The target is the putative protease YdeA from Bacillota.

Target sequence: MKTVVFVLLDEYADWEGAYLSSQFNQLPNWTVKTASVQQEVSSMGGFKTSVDYFISDIPADVELLVLIGGNSWYLESQELTNLVANRLVTGKKVAAICGAVDFLARNGLLNDRKHTGNAVYLWQEYEQYTNTKGFVEQQVVVDSLLVTANGTATLSFTNEVLKLVNAMPDDQVDQTIALHQLGFYTYCEKFGNPYA

Starting minibinder sequence: SRLAAAADRPRAERVEVLMEVMEEEAPSLPPSSRFFVLRAVEKRRAAVAEARRQGPAEYRAALRREGPFLFYHYGLFFGPEAFRASRGVVRD

Backbone model:
């Protein structure tokens, strides 16, 4: 049984994690859990979420840590910085999207790997960010243990994260993402009914 | 610009001018971005106004929290030139 933990801060961007969490929770060998700096958070879409863990309570053996974007990533947290840093140093996977990538950049966690984000010019005053050459203008970037994405890249982010952890065969991931990109009726015209 | 003129003013005034500029410039954005920006500013105005009613310490805390949020999103939605132009408003 593998656990994925979604870090959700207040005003988290619902759409950025929704496809990914729903795919994981349908898989028999995966368990989805949530974490935050407070017991309850509200999403940008107006949903309230009670989280499973405070940051300090996240188990060390979590297979994947996913940092979902939103409006609260100006947060100062050495605890969360240390958690992410320790995961990457010990060979464990992390995925971050939108404002969560800004947090990684601001705390010097992108300096030795390729990455993307919302826009690199937003990081000009980040004293700990020293790797502008590593910024790649793509919707999603995978560098070994780390997936980073801009806030409009939800489906691409989902695609690459599912592949990173081998959640299902790559062609099955591609099919799932294509279905949601094209929509049911267009998909059926091109590829046939995926449920038949 | 209004942002440049406000750069030497108190933080409360700099935050207020930035919210006004974002509201005034939002019509130049595509509809989805426009709606996001206007709603975000509306919520931040309400948060600052509520903090002001609670007291001076709460007001200063709200300006410190909301100012950076507004500055970041102004740069994000309006681009690098806007980001550079607005830095002086929220710097201390």
């Amino acid at each position: 049984m593998k656990t994925v933990v979604f870090v959700l801060l207040d005003e988290y961007a619902d759409w950025e994690g929704a496809y990914l969490s729903s795919q994981f929770n349908q898989l028999p060998n995966w368990t989805v859990k949530t974490a935050s700096v407070q017991q309850e958070v509200s999403s940008m879409g107006g949903f309230k979420t009670s989280v499973d863990y405070f940051i300090s309570d996240i188990p060390a053996d979590v297979e994947l840590l996913v940092l979902i974007g939103g409006n609260s990533w100006y947060l100062e947290s050495q605890e969360l910085t240390n958690l992410v840093a320790n995961r990457l140093v010990t060979g464990k996977k992390v995925a971050a999207i939108c404002g969560a990538v800004d947090f990684l950049a601001r705390n010097g966690l992108l300096n030795d790997r390729k990455h993307t984000g919302n826009a690199v010019y937003l990081w000009q005053e980040y004293e700990q960010y020293t790797n502008t050459k590593g910024f790649v203008e793509q919707q999603v970037v995978v560098d070994s243990l780390l997936v980073t994405a801009n806030g409009t890249a939800t489906l691409s982010f989902t695609n690459e994260v599912l592949k990173l952890v081998n959640a299902m065969p790559d062609d099955q991931v591609d099919q799932t993402i294509a279905l949601h990109q094209l929509g049911f009726y267009t998909y059926c015209e091109k590829f046939g009914n995926p449920y038949a | 610009s209004r942002l440049a003129a406000a750069a030497d003013r108190p933080r409360a005034e700099r935050v207020e001018v930035l919210m006004e500029v974002m509201e005034e410039e939002a019509p130049s954005l595509p509809p989805s971005s426009r709606f996001f920006v206007l709603r975000a500013v509306e919520k931040r105005r309400a948060a600052v106004a509520e903090a002001r009613r609670q007291g001076p310490a709460e007001y200063r805390a709200a300006l410190r929290r909301e100012g950076p949020f507004l500055f970041y999103h102004y740069g994000l939605f309006f681009g690098p030139e806007a980001f550079r132009a607005s830095r002086g408003v929220v710097r201390d």

All structures and effects on binding described here are predictions rather than measurements, and they may be mistaken.

## Candidate 1: F83E

Replacing the binder's Phe83 with glutamate leaves computed binding about where it was. In the starting sequence, which serves as the working design, this ring extends from helix 5 to lie against the target's Tyr121 and Leu122. Glutamate only grazes those residues and Glu125, but the binder's Pro68 gains packing against the target's Tyr74, which may offset the loss. The change is not kept.

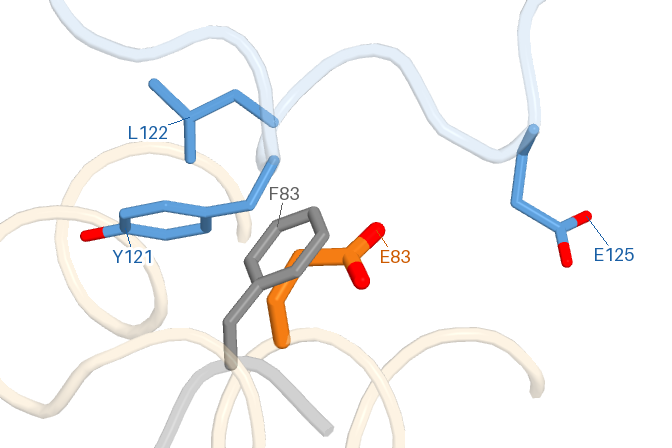
F83E beside the target's Tyr121, Leu122 and Glu125, with the old side chain in gray, the new one in orange and target residues in blue. Throughout, dashed lines are the polar contacts of just the one model drawn; the text follows the consensus of the predictions, so the two can differ.

## Candidate 2: Y72I

The calculation disfavors Y72I, in the binder's helix 4. Tyr72 hydrogen-bonds to the target's Asp102 and Asn118 and rests against Asp102 and Leu122. Isoleucine is shorter and has no hydroxyl, so it probably cannot serve this partly polar, partly hydrophobic patch. The variant cannot be placed reliably on the target, and tyrosine stays.

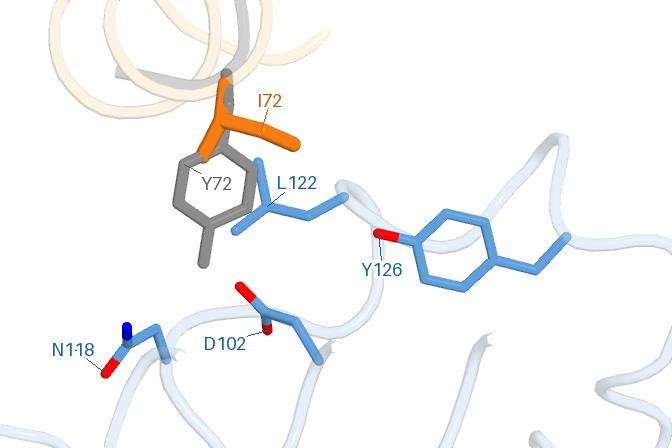
Y72I with the target's Asp102, Asn118, Leu122 and Tyr126.

## Candidate 3: L76P

Computed binding goes down sharply with L76P. The binder's Leu76 only brushes the target's Asn118, Tyr121 and Leu122, so lost packing seems too small an explanation. Proline lacks a backbone amide hydrogen and may distort helix 4 right beside Gly75, whose backbone hydrogen-bonds to the target's Tyr121. No dependable bound structure is available to check this, and leucine is retained.

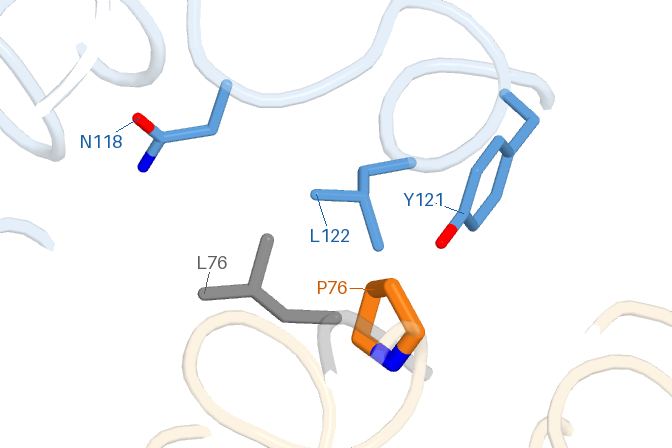
L76P, overlaid on the working design's pose, near the target's Asn118, Tyr121 and Leu122.

## Candidate 4: R91H

The calculation is essentially indifferent to R91H. Position 91 lies in a loop at the binder's C-terminal end, where neither arginine nor histidine holds a lasting contact with the target. Its charge appears to matter little, and the working design stays as it is.

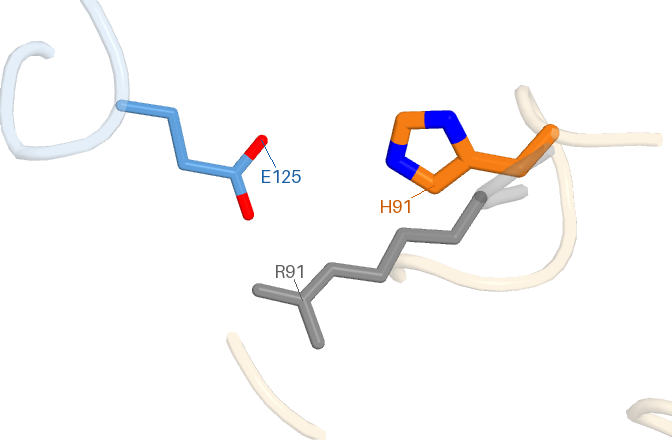
R91H, shown with the target's Glu125.

## Candidate 5: R39Y

With R39Y, in the binder's helix 3, computed binding is about unchanged. Neither side chain engages the target steadily. Elsewhere, the binder's Pro68 comes to rest on the target's Tyr74 as Arg65 leaves it, and the binder's His73 gains a hydrogen bond to the target's Asn71. These shifts bring no clear net benefit, and the change is set aside.

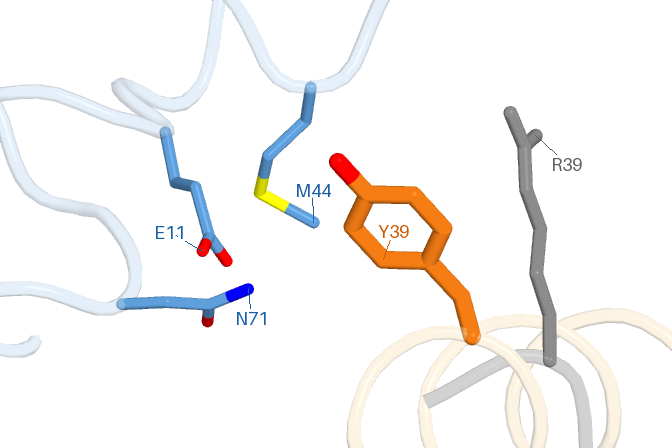
R39Y and the target's Glu11, Met44 and Asn71.

## Candidate 6: R65D, L76M, F83L, R91V

Together, R65D, L76M, F83L and R91V are disfavored by the calculation, and none is kept. The binder loses the long Arg65 side chain that lay against the target's Tyr74, while positions 76 and 83 present new shapes to the target's Tyr121 and Leu122. Either alteration could weaken packing, but the bound arrangement is uncertain and no single change can be blamed.

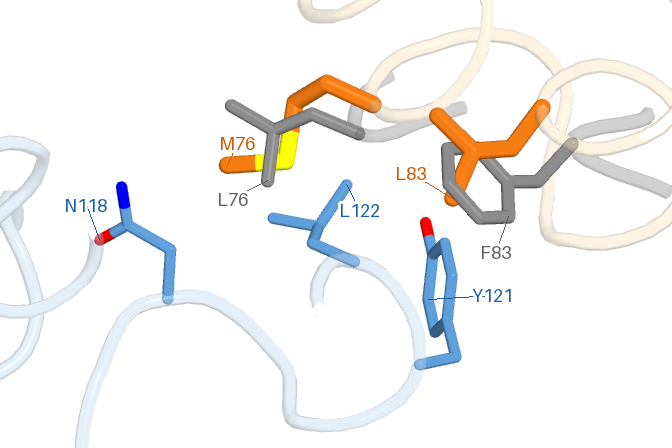
F83L and L76M with the target's Asn118, Tyr121 and Leu122.

## Candidate 7: R44Y, H73S, G79L, P80Y

Combining R44Y, H73S, G79L and P80Y sends computed binding far down. Tyrosine cannot replace the salt bridge from Arg44, in the binder's helix 3, to the target's Glu11. The binder's positions 79 and 80 both gain bulk next to the target's Tyr121, and serine replaces a histidine that lightly touched the target's Asn71. Without a trustworthy model of the complex, these remain possible causes only. The set is dropped.

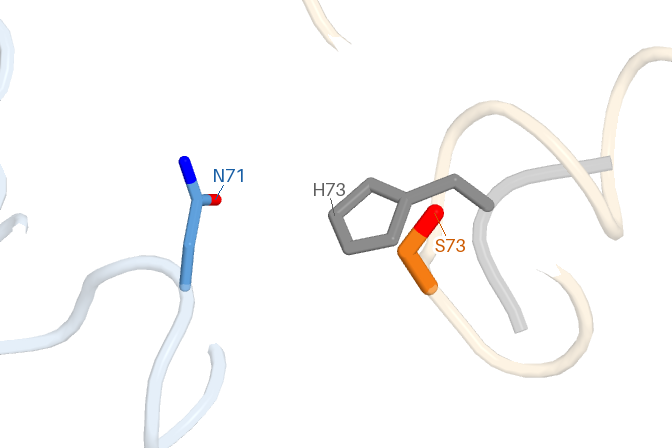
H73S, superimposed on the working design's pose, beside the target's Asn71.

## Candidate 8: G79V

G79V alone is strongly disfavored by the calculation. Gly79 sits in the loop between the binder's helices 4 and 5 and makes only glancing contact with the target's Tyr121, which does not explain so large an effect. Glycine can adopt backbone angles that are difficult for valine, so the turn may be strained, or there may be no room for a side chain. The variant's placement is unresolved, and glycine stays.

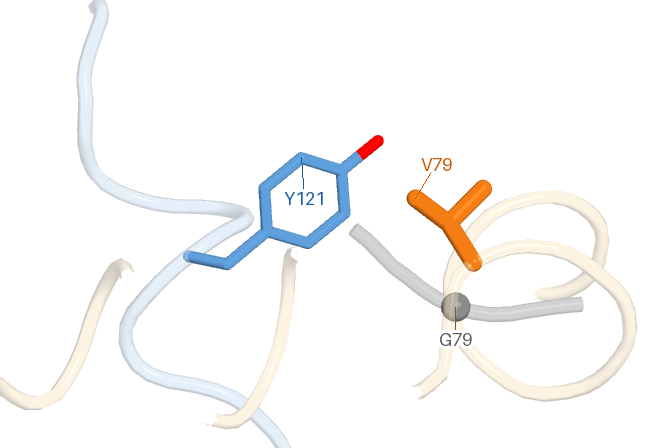
G79V next to the target's Tyr121.

## Candidate 9: R87K

Computed binding holds roughly level with R87K, in the binder's helix 5. Arginine both lies against the target's Glu125 and forms a salt bridge with it. Lysine gives up the packing but preserves the bridge, which suggests that either positive side chain serves here. The working design keeps arginine.

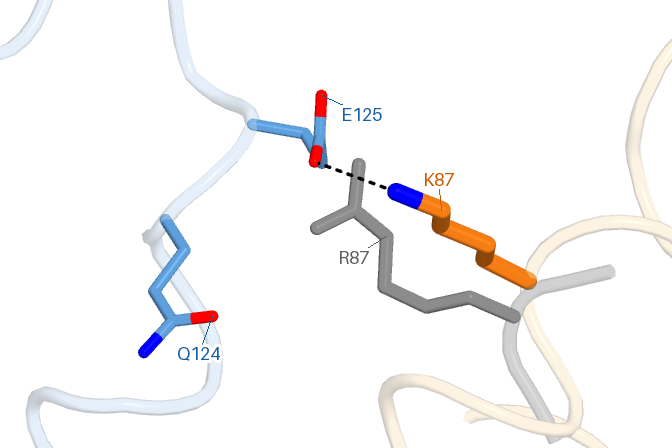
R87K with the target's Gln124 and Glu125.

## Candidate 10: R44L, R65S, Y72N, G79S

The calculation heavily disfavors the set R44L, R65S, Y72N and G79S, which is discarded. It removes the binder's charge opposite the target's Glu11 and shortens the side chains that reached the target's Tyr74, Asp102 and Asn118. It also replaces the loop glycine again. Several losses may add up, though no reliable complex emerges to distinguish them.

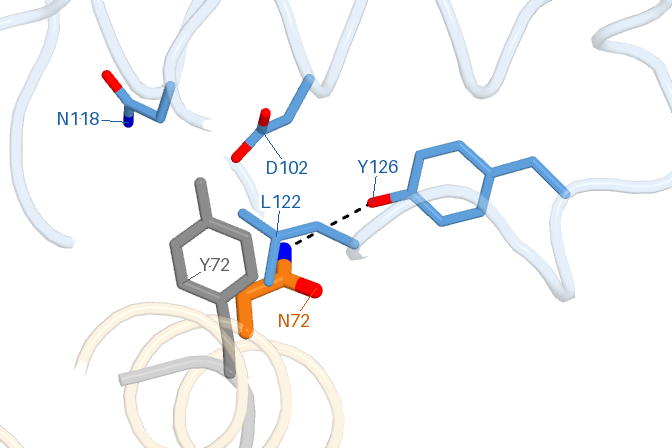
Y72N among the target's Asp102, Asn118, Leu122 and Tyr126.

## Candidate 11: P80L

Computed binding goes down with P80L. Pro80, at the start of the binder's helix 5, sets its compact ring against the target's Tyr121. Leucine is also hydrophobic, but it is larger and may fit this corner poorly or start the helix less well. How the variant would sit is unclear, and proline remains.

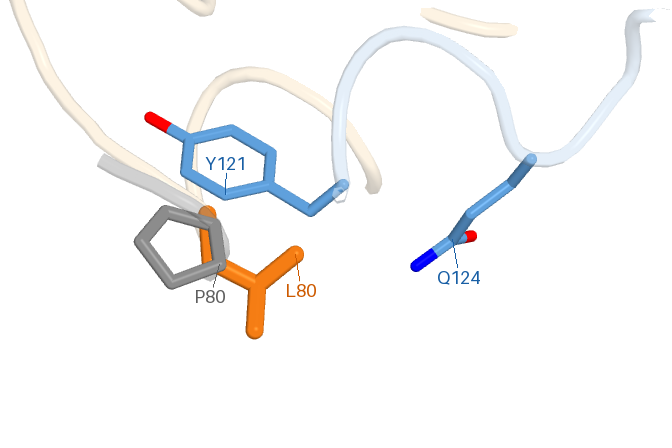
P80L near the target's Tyr121 and Gln124.

## Candidate 12: F69I

Computed binding goes up sharply with F69I, in the binder's helix 4. Phenylalanine packs against the target's Asn71, whereas isoleucine meets both Asn71 and Tyr74. The smaller, branched side chain seems to fit against these loop residues better than a broad, flat ring, a reminder that shape can matter more than size. This candidate becomes the working design.

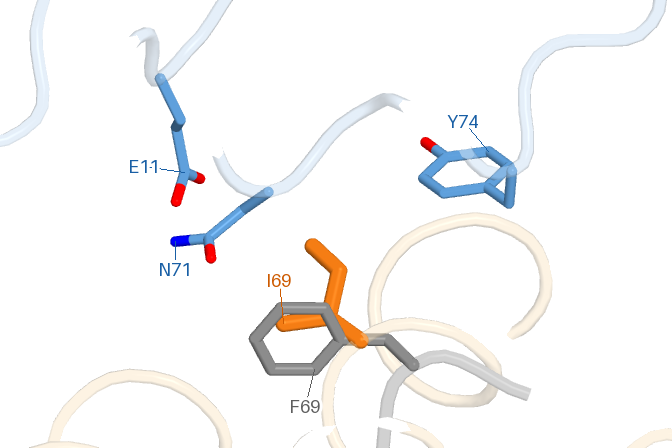
F69I with the target's Glu11, Asn71 and Tyr74.

## Candidate 13: P80D

P80D is neither favored nor disfavored by the calculation, and is not carried forward. Aspartate maintains the binder's packing against the target's Tyr121 and adds a hydrogen bond to Gln124. Like proline, it is small and well suited to the start of a helix. That may explain why it is tolerated where leucine was not, although leucine was tried without Ile69.

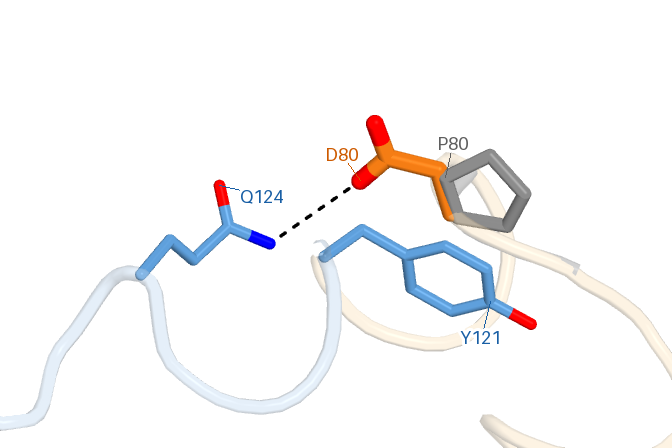
P80D beside the target's Tyr121 and Gln124.

## Candidate 14: Y72H

Y72H lowers computed binding. Histidine is aromatic and can form hydrogen bonds, yet here it only skims the target's Asp102, Leu122 and Tyr126, and the bonds to Asp102 and Asn118 are gone. Taken with Y72I, this suggests that the site needs the full reach of tyrosine, with a hydroxyl at its tip. The binder keeps Tyr72.

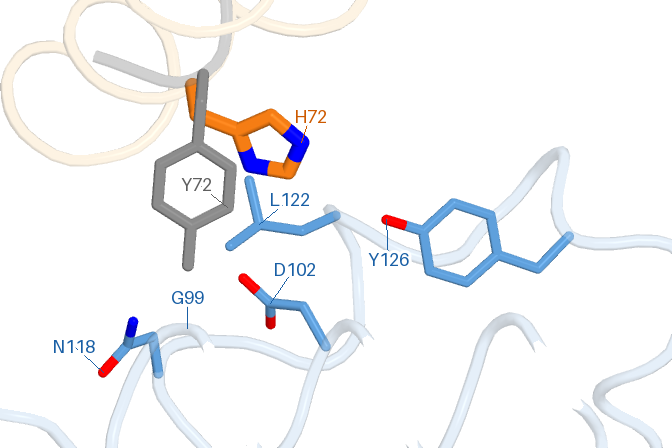
Y72H amid the target's Gly99, Asp102, Asn118, Leu122 and Tyr126.

## Candidate 15: A40Q, A57R, F83W, V90P

The calculation favors A40Q, A57R, F83W and V90P as a group, and all four enter the working design. The binder's Trp83 lies against the target's Tyr121 and Leu122, as phenylalanine did, but offers a larger ring system. Gln40, in helix 3, just reaches the target's Asn71, where alanine had no stable contact. Binder positions 57 and 90 make no steady contact before or after. Tryptophan is a plausible contributor, but no candidate isolates its effect.

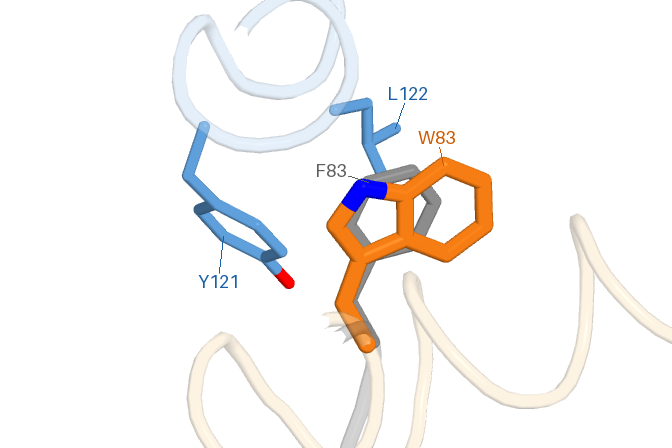
F83W against the target's Tyr121 and Leu122.

## Candidate 16: R44E, R65F, W83I, R84L

Computed binding falls steeply under R44E, R65F, W83I and R84L, and none is adopted. The binder's position 44 now offers a negative charge to the target's Glu11, probably turning attraction into repulsion. The other changes alter side chains that met the target's Tyr74, Tyr121, Leu122 and, faintly, Gln124. The bound geometry is too uncertain to apportion the loss.

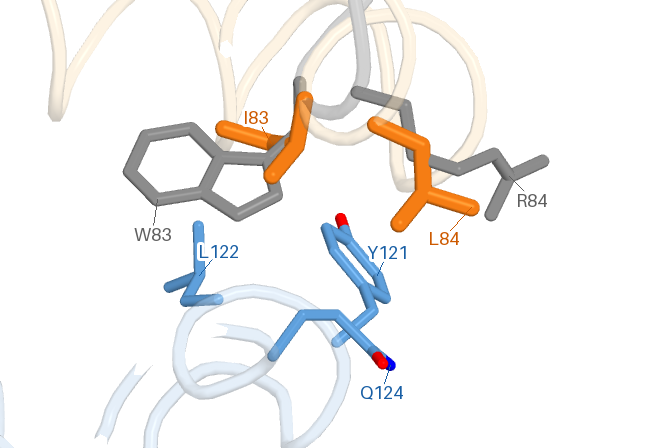
W83I and R84L with the target's Tyr121, Leu122 and Gln124.

## Candidate 17: R44T

On its own, R44T is strongly disfavored by the calculation, so arginine stays. Short, uncharged threonine loses the salt bridge to the target's Glu11 and finds no other steady partner. The binder's Pro68 also leaves the target's Tyr74, and closer packing of Leu76 against the target's Asn118 and Leu122 does not compensate. The bridge appears to be an anchor, consistent with the large drop in every combination that replaced Arg44.

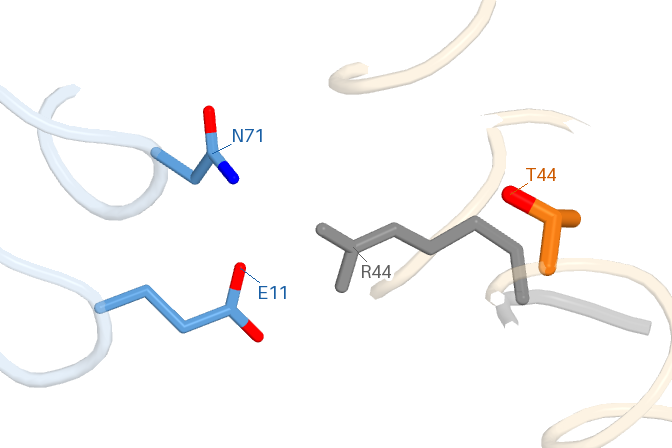
R44T with the target's Glu11 and Asn71.

## Candidate 18: F71R

Computed binding goes up with F71R, and the change is kept. Phe71, in the binder's helix 4, had no lasting contact with the target, whereas arginine forms a salt bridge with the target's Glu125. A long, positive side chain apparently puts an idle position to use. The binder's Trp83 also gains a hydrogen bond to the backbone of the target's Leu122, which may contribute.

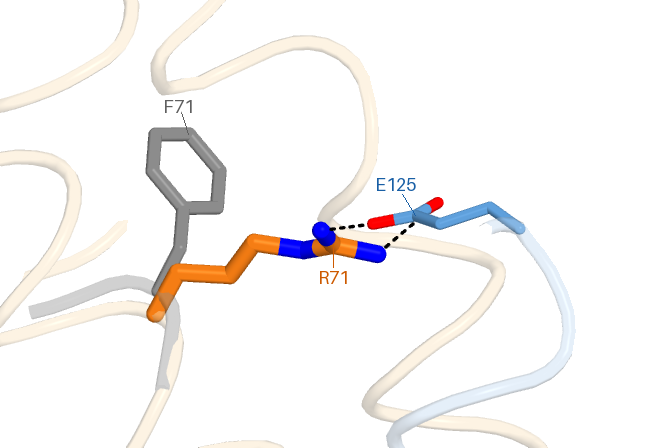
F71R and the target's Glu125.

## What the predictions favor

Candidate 18 is the best design of the series, with computed binding far above that of the starting sequence and a confidently predicted interface. It carries A40Q, A57R, F69I, F71R, F83W and V90P.

Final sequence: SRLAAAADRPRAERVEVLMEVMEEEAPSLPPSSRFFVLRQVEKRRAAVAEARRQGPREYRAALRREGPILRYHYGLFFGPEAWRASRGVPRD

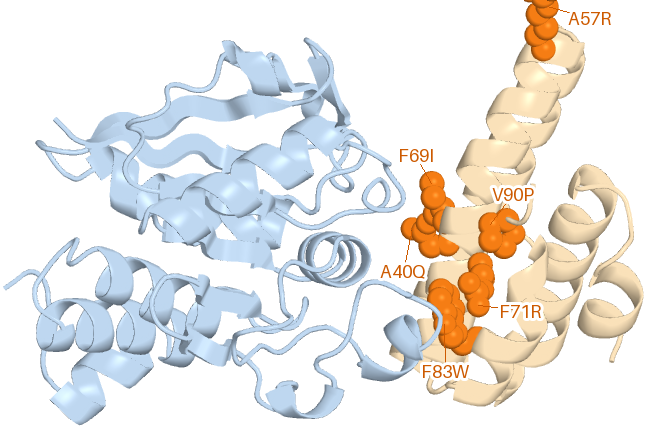
The whole final complex, with the target in pale blue, the binder in pale orange and side chains that differ from the start as orange spheres.

Against YdeA, the predictions favor an interface centered on the binder's helix 4 and supported by helices 3 and 5. The clearest preferences are arginine at binder position 44, paired with the target's Glu11; isoleucine at 69, fitted against the target's Asn71 and Tyr74; and tyrosine at 72, reaching the target's Asp102, Asn118 and Leu122. Arginine at 71 is favored as a partner for the target's Glu125, which the binder's Arg87 no longer steadily engages in the final model. The binder's Arg65 and Pro68 complete the packing around the target's Tyr74.

Near the target's Tyr121, the models favor an undisturbed binder backbone at Gly75 and Leu76 for hydrogen bonding, glycine at 79, and a compact residue such as proline or aspartate at 80. Tryptophan at 83 fits against the target's Tyr121 and Leu122, though its separate benefit is unproven and glutamate was tolerated there in the starting design.

The calculations argue against removing the positive charge at binder position 44, shortening Tyr72, or introducing proline at 76, valine at 79 or leucine at 80. Even residues that hardly touch the target deserve care when they may set the shape of the backbone that does.